Shaping a nanobody against a DUF302 protein

A glutamate stands out from a helix of this target, a DUF302 domain-containing protein from Rhodobacterales, placing a negative charge among alanines and other nonpolar residues. Here a nanobody is fitted to that surface. Every structure and outcome below is computed, and none is measured in a lab.

Target sequence: MIRTLATIGAFALSGVAAQAQDAATVPFDGDVEDAAFAVETAIVNQGLVIDFVSHVGEMLTRTGADLGLGPSPVGEGAQIFVFCSAAVSREVMEANPMNVAHCPYGIFVAQIDGETLVGRRVYDDASMAPVNALLEGIIAEATE

Starting nanobody: EVQLVESGGGLVQAGGSLRLSCVASGITLSRRGAAWYRQPPGNERDWVATISAFEKYYADSVKGRFTVSRDNAKNTLYLQMNSLEPEDTATYYCWDIFNDIWGQGTLVTVSS

Backbone model:
Amino acid sequence: MIRTLATIGAFALSGVAAQAQDAATVPFDGDVEDAAFAVETAIVNQGLVIDFVSHVGEMLTRTGADLGLGPSPVGEGAQIFVFCSAAVSREVMEANPMNVAHCPYGIFVAQIDGETLVGRRVYDDASMAPVNALLEGIIAEATE
Amino acid sequence: EVQLVESGGGLVQAGGSLRLSCVASGITLSRRGAAWYRQPPGNERDWVATISAFEKYYADSVKGRFTVSRDNAKNTLYLQMNSLEPEDTATYYCWDIFNDIWGQGTLVTVSS
């Protein structure tokens, strides 16, 4: 309802759409470094191991400077925390083995349009509901 | 001690309704993800519904008939089951996703 004004999905995005475009975010009261610490802490507090941290904001800042482009559109401190959960992954892959394609999971922190956000990918497949709940619960802890 | 105890199962006629409860002790359901699963006799456990910090999710087979909810004051998860069908016959379990703890189950039998 909101933005039916945008004629067509914007530029060119066709009806493909959707799969990887859905992200859910929560505003964070603090800067992106504070958000990153809160997210890391929330993941570790659940007994989960962070497999990798993508420093996407630094990468975009560095490559933008090298090519004479503008600043990172997600802020220079944007990061993606990549992790799994053995219990949740086991459950969703037993329900549908092709859910292996969705492991590992990620939570990102970014600054977009002046706002610090904590976010995650939304999975529309019903068999992935426990992953949606896991990510939402971690974000809820990080942003309270 | 952390435990989940389901209740509210029983025998009901097709087309009827039933409300299941899952009472948690030792954990707080108000900010955590929890789910309902069911195991039909002689079959594997199937996902039914999930309530997360922000959203509710349902299996296609129960959408529009079942509603998951939570009462934070009672630390209780509910499953309202309407328009029950014989295929809904199962033992229903609740699961605390974050602590990986399951209840003992409550049997629902839907007769035709």

Numbering runs sequentially along each chain, not by an antibody scheme. At the start, the nanobody's CDR2 loop meets that glutamate, target Glu136, while CDR3 lies across target Pro130 and Leu134. Each mutant carries replacements in the nanobody and is compared with its parent, the best design so far.

1. What happens on changing arginine 32 to tyrosine and serine 52 to glycine? The pair is predicted to stabilize the complex and is carried forward. In CDR1, Arg32 only grazes target Gln46, whereas Tyr32 lies against Gly137, Ala140 and Glu141 and hydrogen-bonds to Glu144. In CDR2, Gly52 gives up serine's hydrogen bond to target Glu136, but the backbone of binder Ala53 and Phe54 now bonds to it. Removing a side chain may let the loop settle around the carboxylate.

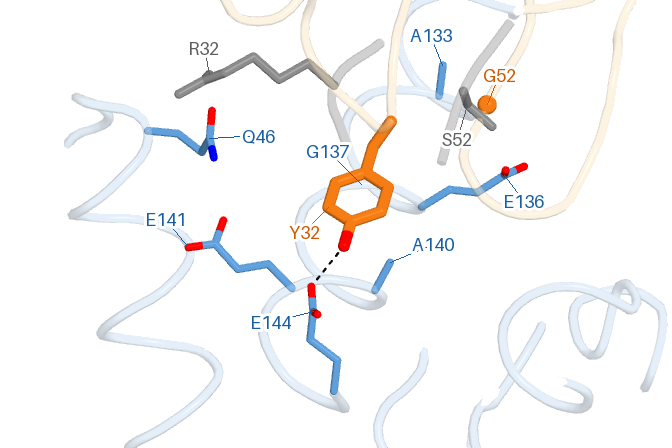
Arginine 32 to tyrosine and serine 52 to glycine, with old side chains gray, new ones orange, and target residues including Glu136 and Glu144 blue. In every panel, a dashed line is a polar contact in that particular model; a bond that most other predictions lack is treated as absent in the text.

2. How about phenylalanine 54 to tryptophan with phenylalanine 98 to asparagine? A more stable complex is predicted, making this the parent. Trp54 keeps the old ring's contacts with target Val26, Glu136, Ile139 and Ala140, perhaps covering them more fully. In CDR3, Asn98 loses target Gly137 but still touches Gln46 and Leu134, adding hydrogen bonds to Gln46 and the Leu134 backbone that a phenyl ring cannot make. Either replacement could be responsible.

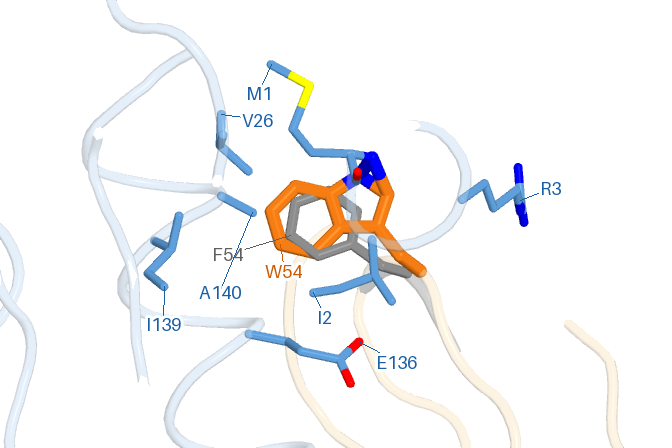
Phenylalanine 54 to tryptophan, beside target Val26, Glu136, Ile139 and Ala140.

3. What comes of glycine 52 to tryptophan and asparagine 98 to glutamate? They are predicted to destabilize the complex severely, and the parent stays. No reliable pose emerges, so explanations are tentative. Tryptophan may not fit where Gly52 skims target Ala133 and Glu136, and a glutamate side chain cannot donate a hydrogen bond to the target's Leu134 backbone.

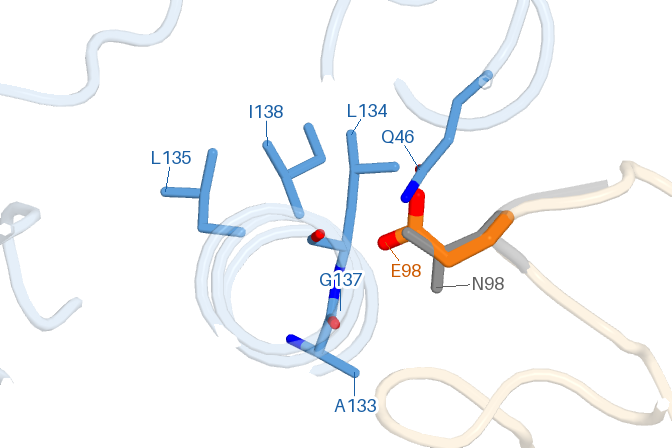
Asparagine 98 to glutamate, laid onto the parent's pose near target Gln46 and Leu134.

4. Where do glutamate 55 to valine and isoleucine 97 to tryptophan lead? The prediction is strong destabilization, and neither is kept. In the parent, Glu55 rests against target Glu136, and Ile97 against target Pro130 and Leu134. The mutant cannot be placed with confidence, though branched valine might distort CDR2, or tryptophan might crowd the helix.

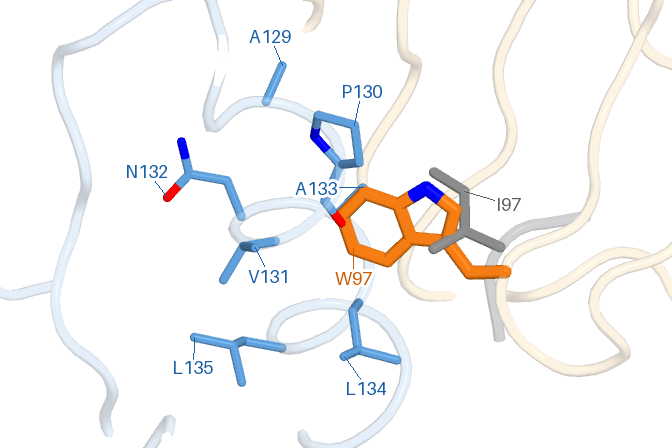
Isoleucine 97 to tryptophan, overlaid on the parent's pose by target Pro130 and Leu134.

5. What is the effect of arginine 31 to isoleucine with threonine 50 to methionine? This mutant is predicted to destabilize the complex and is dropped. Ile31 retains contact with target Ala140 and Glu141, while Met50 extends from target Ala129 to Pro130. Binder Trp95 and Ile97 lose that proline, suggesting that the longer methionine competes with CDR3 for it.

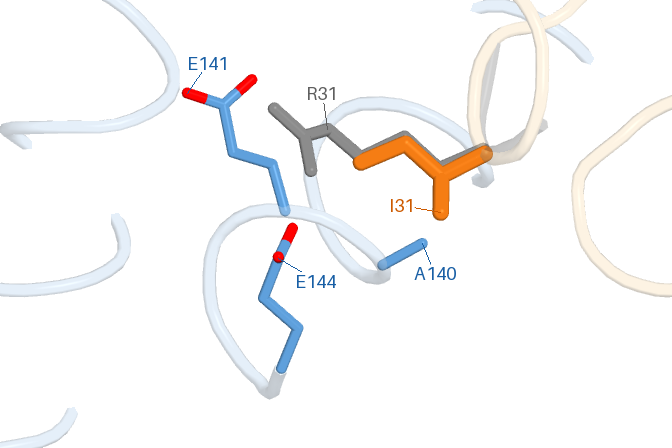
Arginine 31 to isoleucine, with target Ala140, Glu141 and Glu144.

6. How do isoleucine 51 to leucine and tryptophan 54 to arginine fare? The complex is predicted to be far less stable, so the parent stands. Leu51 loses only a faint touch on target Ala133. Arg54 keeps the backbone bond to target Glu136 but none of tryptophan's packing, and binder Asn98 lets go of target Leu134. A flexible, charged chain probably suits the target's nonpolar Val26, Ile139 and Ala140 poorly.

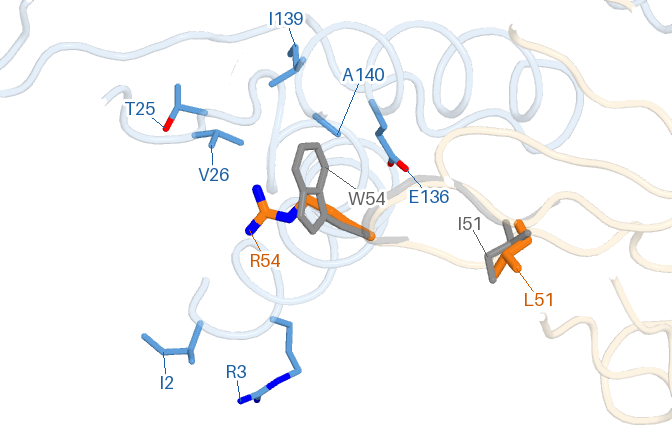
Isoleucine 51 to leucine and tryptophan 54 to arginine, near target Val26, Glu136, Ile139 and Ala140.

7. What about tyrosine 32 to leucine and glutamate 55 to asparagine? Together they are predicted to destabilize the complex greatly, and both are discarded. The parent's Tyr32 brushes target Gln46, Gly137 and Glu141, while Leu32 finds no lasting partner. Asn55 adds a hydrogen bond to target Glu136, but the nanobody shifts and its Asn98 loses target Leu134. That rearrangement may outweigh the local gain.

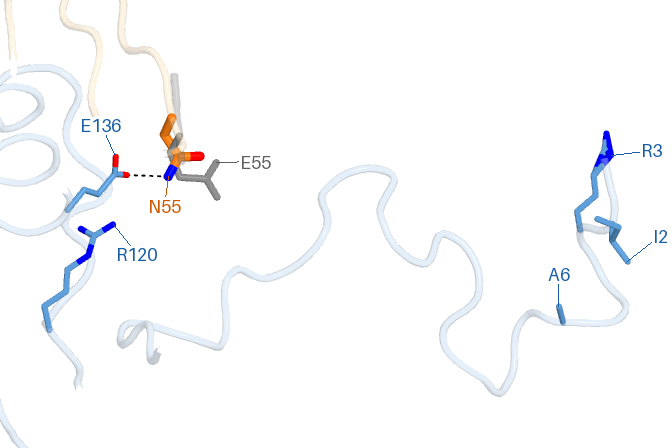
Glutamate 55 to asparagine, beside target Arg120 and Glu136.

8. What follows from glutamate 55 to tryptophan and aspartate 100 to proline? Heavy destabilization is predicted, leaving the parent in place. There, Glu55 contacts target Glu136 and Asp100 contacts target Ala87. Bulk in CDR2 or a stiffened CDR3 backbone could disturb either, but without a trustworthy pose the cause stays open.

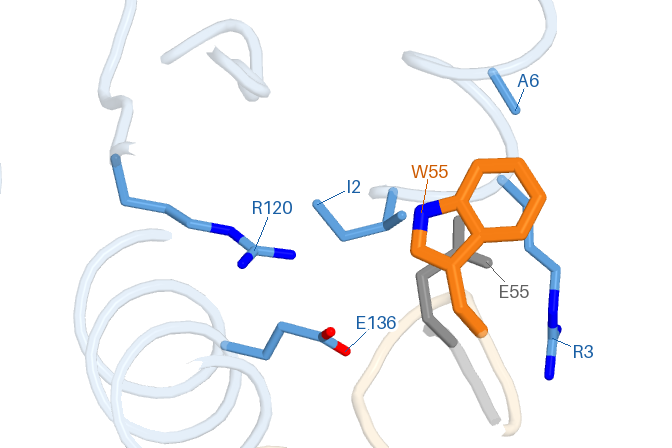
Glutamate 55 to tryptophan, set onto the parent's pose near target Arg120 and Glu136.

9. How does the interface respond to threonine 50 to proline and tyrosine 57 to glutamine? The pair is predicted to destabilize it sharply and goes no further. Both new residues still touch target Ala129, but Gln57 lacks tyrosine's contact with Asn132 and hydrogen bond to Glu136. Binder Glu55 now sits close to that like charge, and binder Trp95 trades target Pro130 for Ala87. Proline may also strain the strand entering CDR2.

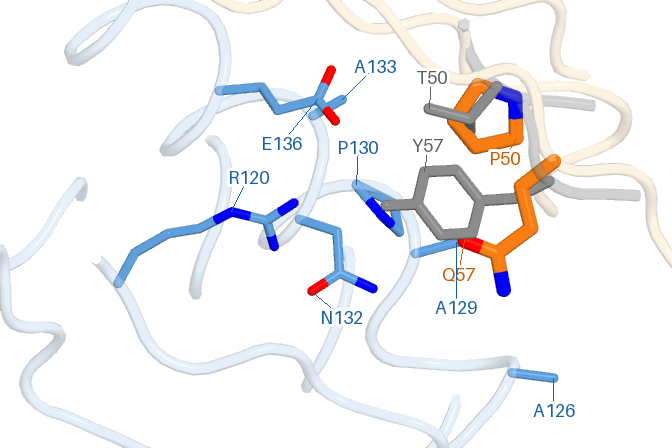
Threonine 50 to proline and tyrosine 57 to glutamine, with target Ala129, Asn132 and Glu136.

10. What do leucine 29 to glycine and asparagine 99 to arginine do? They are predicted to stabilize the complex, and this mutant becomes the parent. Neither position holds a steady contact with the target, before or after, although binder Tyr32 now settles against target Gln46. The contacts explain little here, and an indirect effect on loop shape is only a guess.

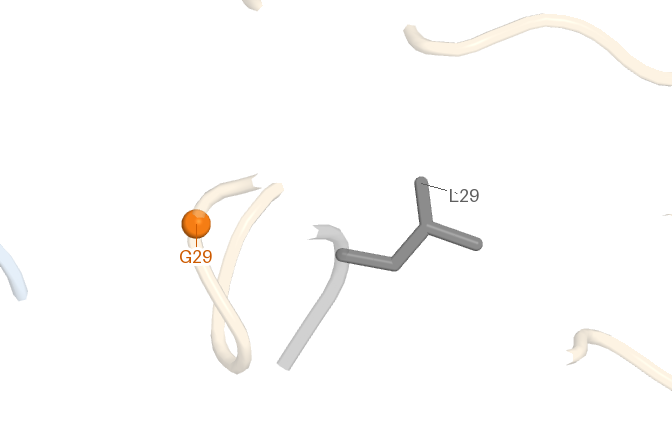
Leucine 29 to glycine, with the earlier nanobody laid onto the mutant's pose and no target residue near enough to draw.

11. And lysine 56 to isoleucine with aspartate 100 to asparagine? Predicted stability is essentially unchanged, so the parent is retained. Position 56 has no consistent target partner in either form, and Asn100 meets target Ala87 as aspartate does, suggesting that this contact needs no charge. Binder Tyr57 loses its hydrogen bond to target Glu136 at no evident net cost.

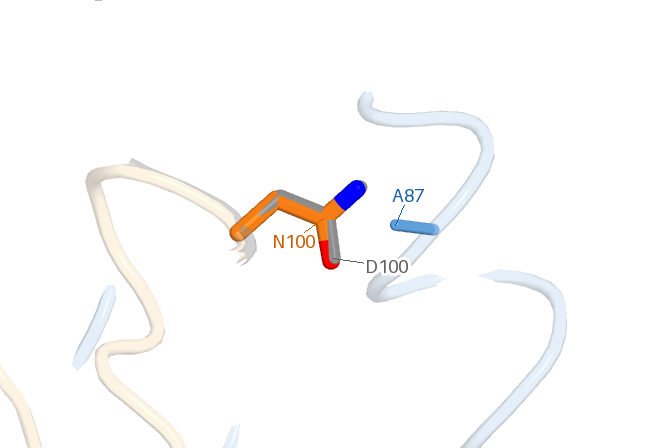
Aspartate 100 to asparagine, next to target Ala87.

12. What results from glycine 33 to asparagine and tyrosine 57 to arginine? A much less stable complex is predicted, and the mutant is set aside. Asn33, like glycine, only skims the helix. Arg57 leaves target Ala129, Asn132 and Glu136 to bond with the Tyr123 backbone. Binder Glu55 gains a salt bridge to target Arg120 but nears the negative Glu136, and binder Tyr32 loses its hold on target Gln46 and Glu141. The new bonds apparently fail to compensate.

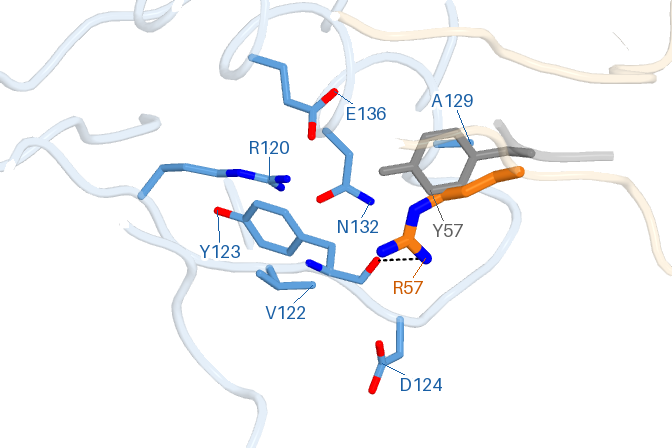
Tyrosine 57 to arginine, among target Arg120, Tyr123, Ala129, Asn132 and Glu136.

13. How does arginine 31 to serine combine with glycine 52 to serine? The combination is predicted to destabilize the complex and is not kept. Ser31 forfeits arginine's contact with target Ala140 and salt bridge to Glu144, though binder Tyr32 switches to those residues. Ser52 regains its hydrogen bond to target Glu136, while binder Ala53 loses its backbone bond. This echoes the first mutant, hinting that serine and the backbone compete for the carboxylate.

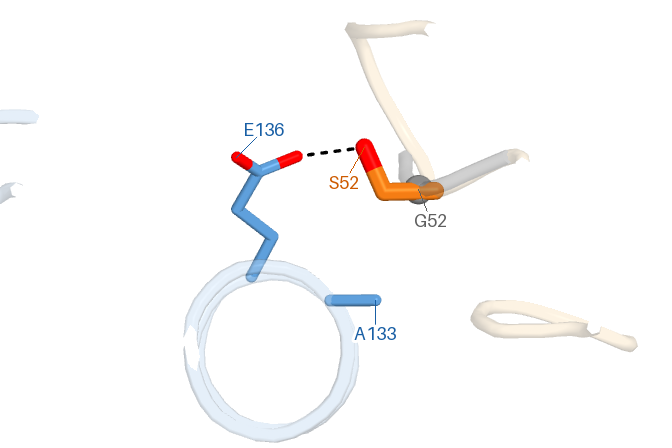
Glycine 52 to serine, against target Ala133 and Glu136.

14. What happens with glycine 33 to asparagine and tryptophan 54 to phenylalanine? These replacements are predicted to destabilize the complex strongly, and the parent remains. Phe54 keeps most of tryptophan's contacts but misses target Ile139. Asn33 makes only glancing contact, while binder Tyr32 and Asn98 lose hydrogen bonds to target Glu141 and Leu134, respectively. Both Asn33 mutants disturb Tyr32, so the smaller ring may not be the main cause.

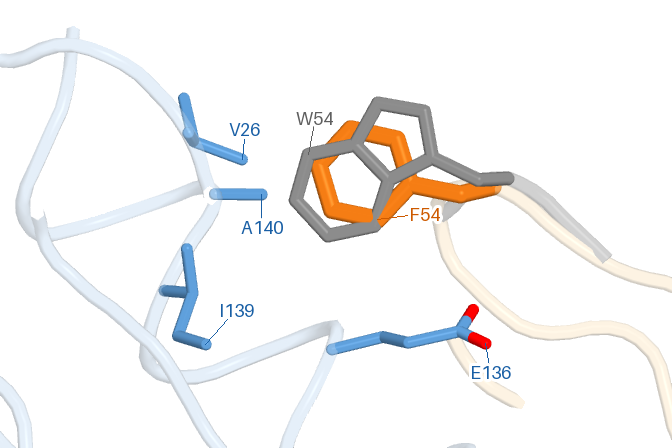
Tryptophan 54 to phenylalanine, with target Val26, Glu136, Ile139 and Ala140.

15. Where do arginine 31 to histidine and tyrosine 32 to threonine leave the complex? It is predicted to be destabilized, so neither is adopted. His31 still reaches target Ala140 and Glu144, with a hydrogen bond in place of the salt bridge. Thr32 seems too short to keep tyrosine's contacts with target Gln46 and Glu141.

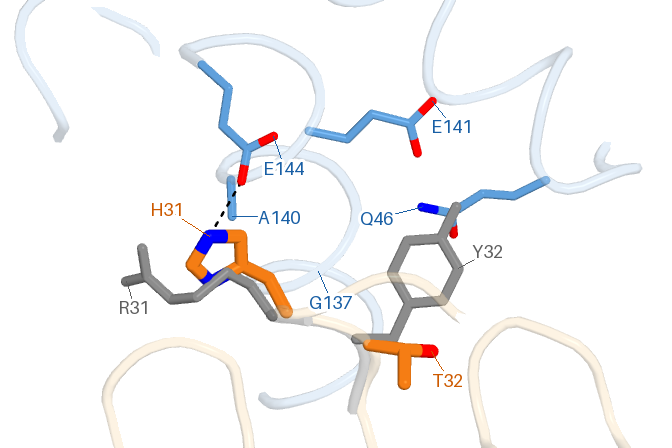
Arginine 31 to histidine and tyrosine 32 to threonine, near target Gln46, Ala140, Glu141 and Glu144.

The best design overall is mutant 10, which carries Gly29, Tyr32, Gly52, Trp54, Asn98 and Arg99. Its interface is modelled with confidence, and its complex is predicted to be far more stable than the starting one.

Final nanobody: EVQLVESGGGLVQAGGSLRLSCVASGITGSRYGAAWYRQPPGNERDWVATIGAWEKYYADSVKGRFTVSRDNAKNTLYLQMNSLEPEDTATYYCWDINRDIWGQGTLVTVSS

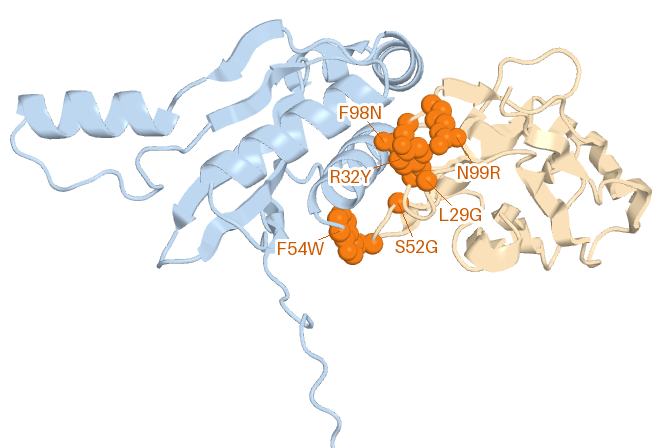
The whole final complex, with the target pale blue, the nanobody pale orange and side chains that differ from the start as orange spheres.

So what does this target want? The predictions favor a CDR2 that cradles target Glu136 with the backbone of binder residues 53 to 55, with glycine at 52 apparently making room. Aromatic side chains flank it: Trp54 over target Val26, Ile139 and Ala140, and Tyr57 over target Ala129 and Asn132. In CDR1, they favor a long positive side chain at 31 for target Glu144 and tyrosine at 32 for target Gln46 and Glu141. In CDR3, nonpolar Trp95 and Ile97 cover target Pro130, and a small amide at 98 bonds to target Gln46 and the Leu134 backbone. Framework Arg45 pairs with target Glu91, though it is never varied.

Because replacements come in pairs, the cautions are inferences too. The predictions disfavor added bulk at binder positions 33, 50, 52 and 97, and losing the aromatic rings at 32, 54 and 57. Every mutant that replaces Glu55 also fares far worse. An extra hydrogen bond seems to offer little when it comes at the expense of contacts already in place.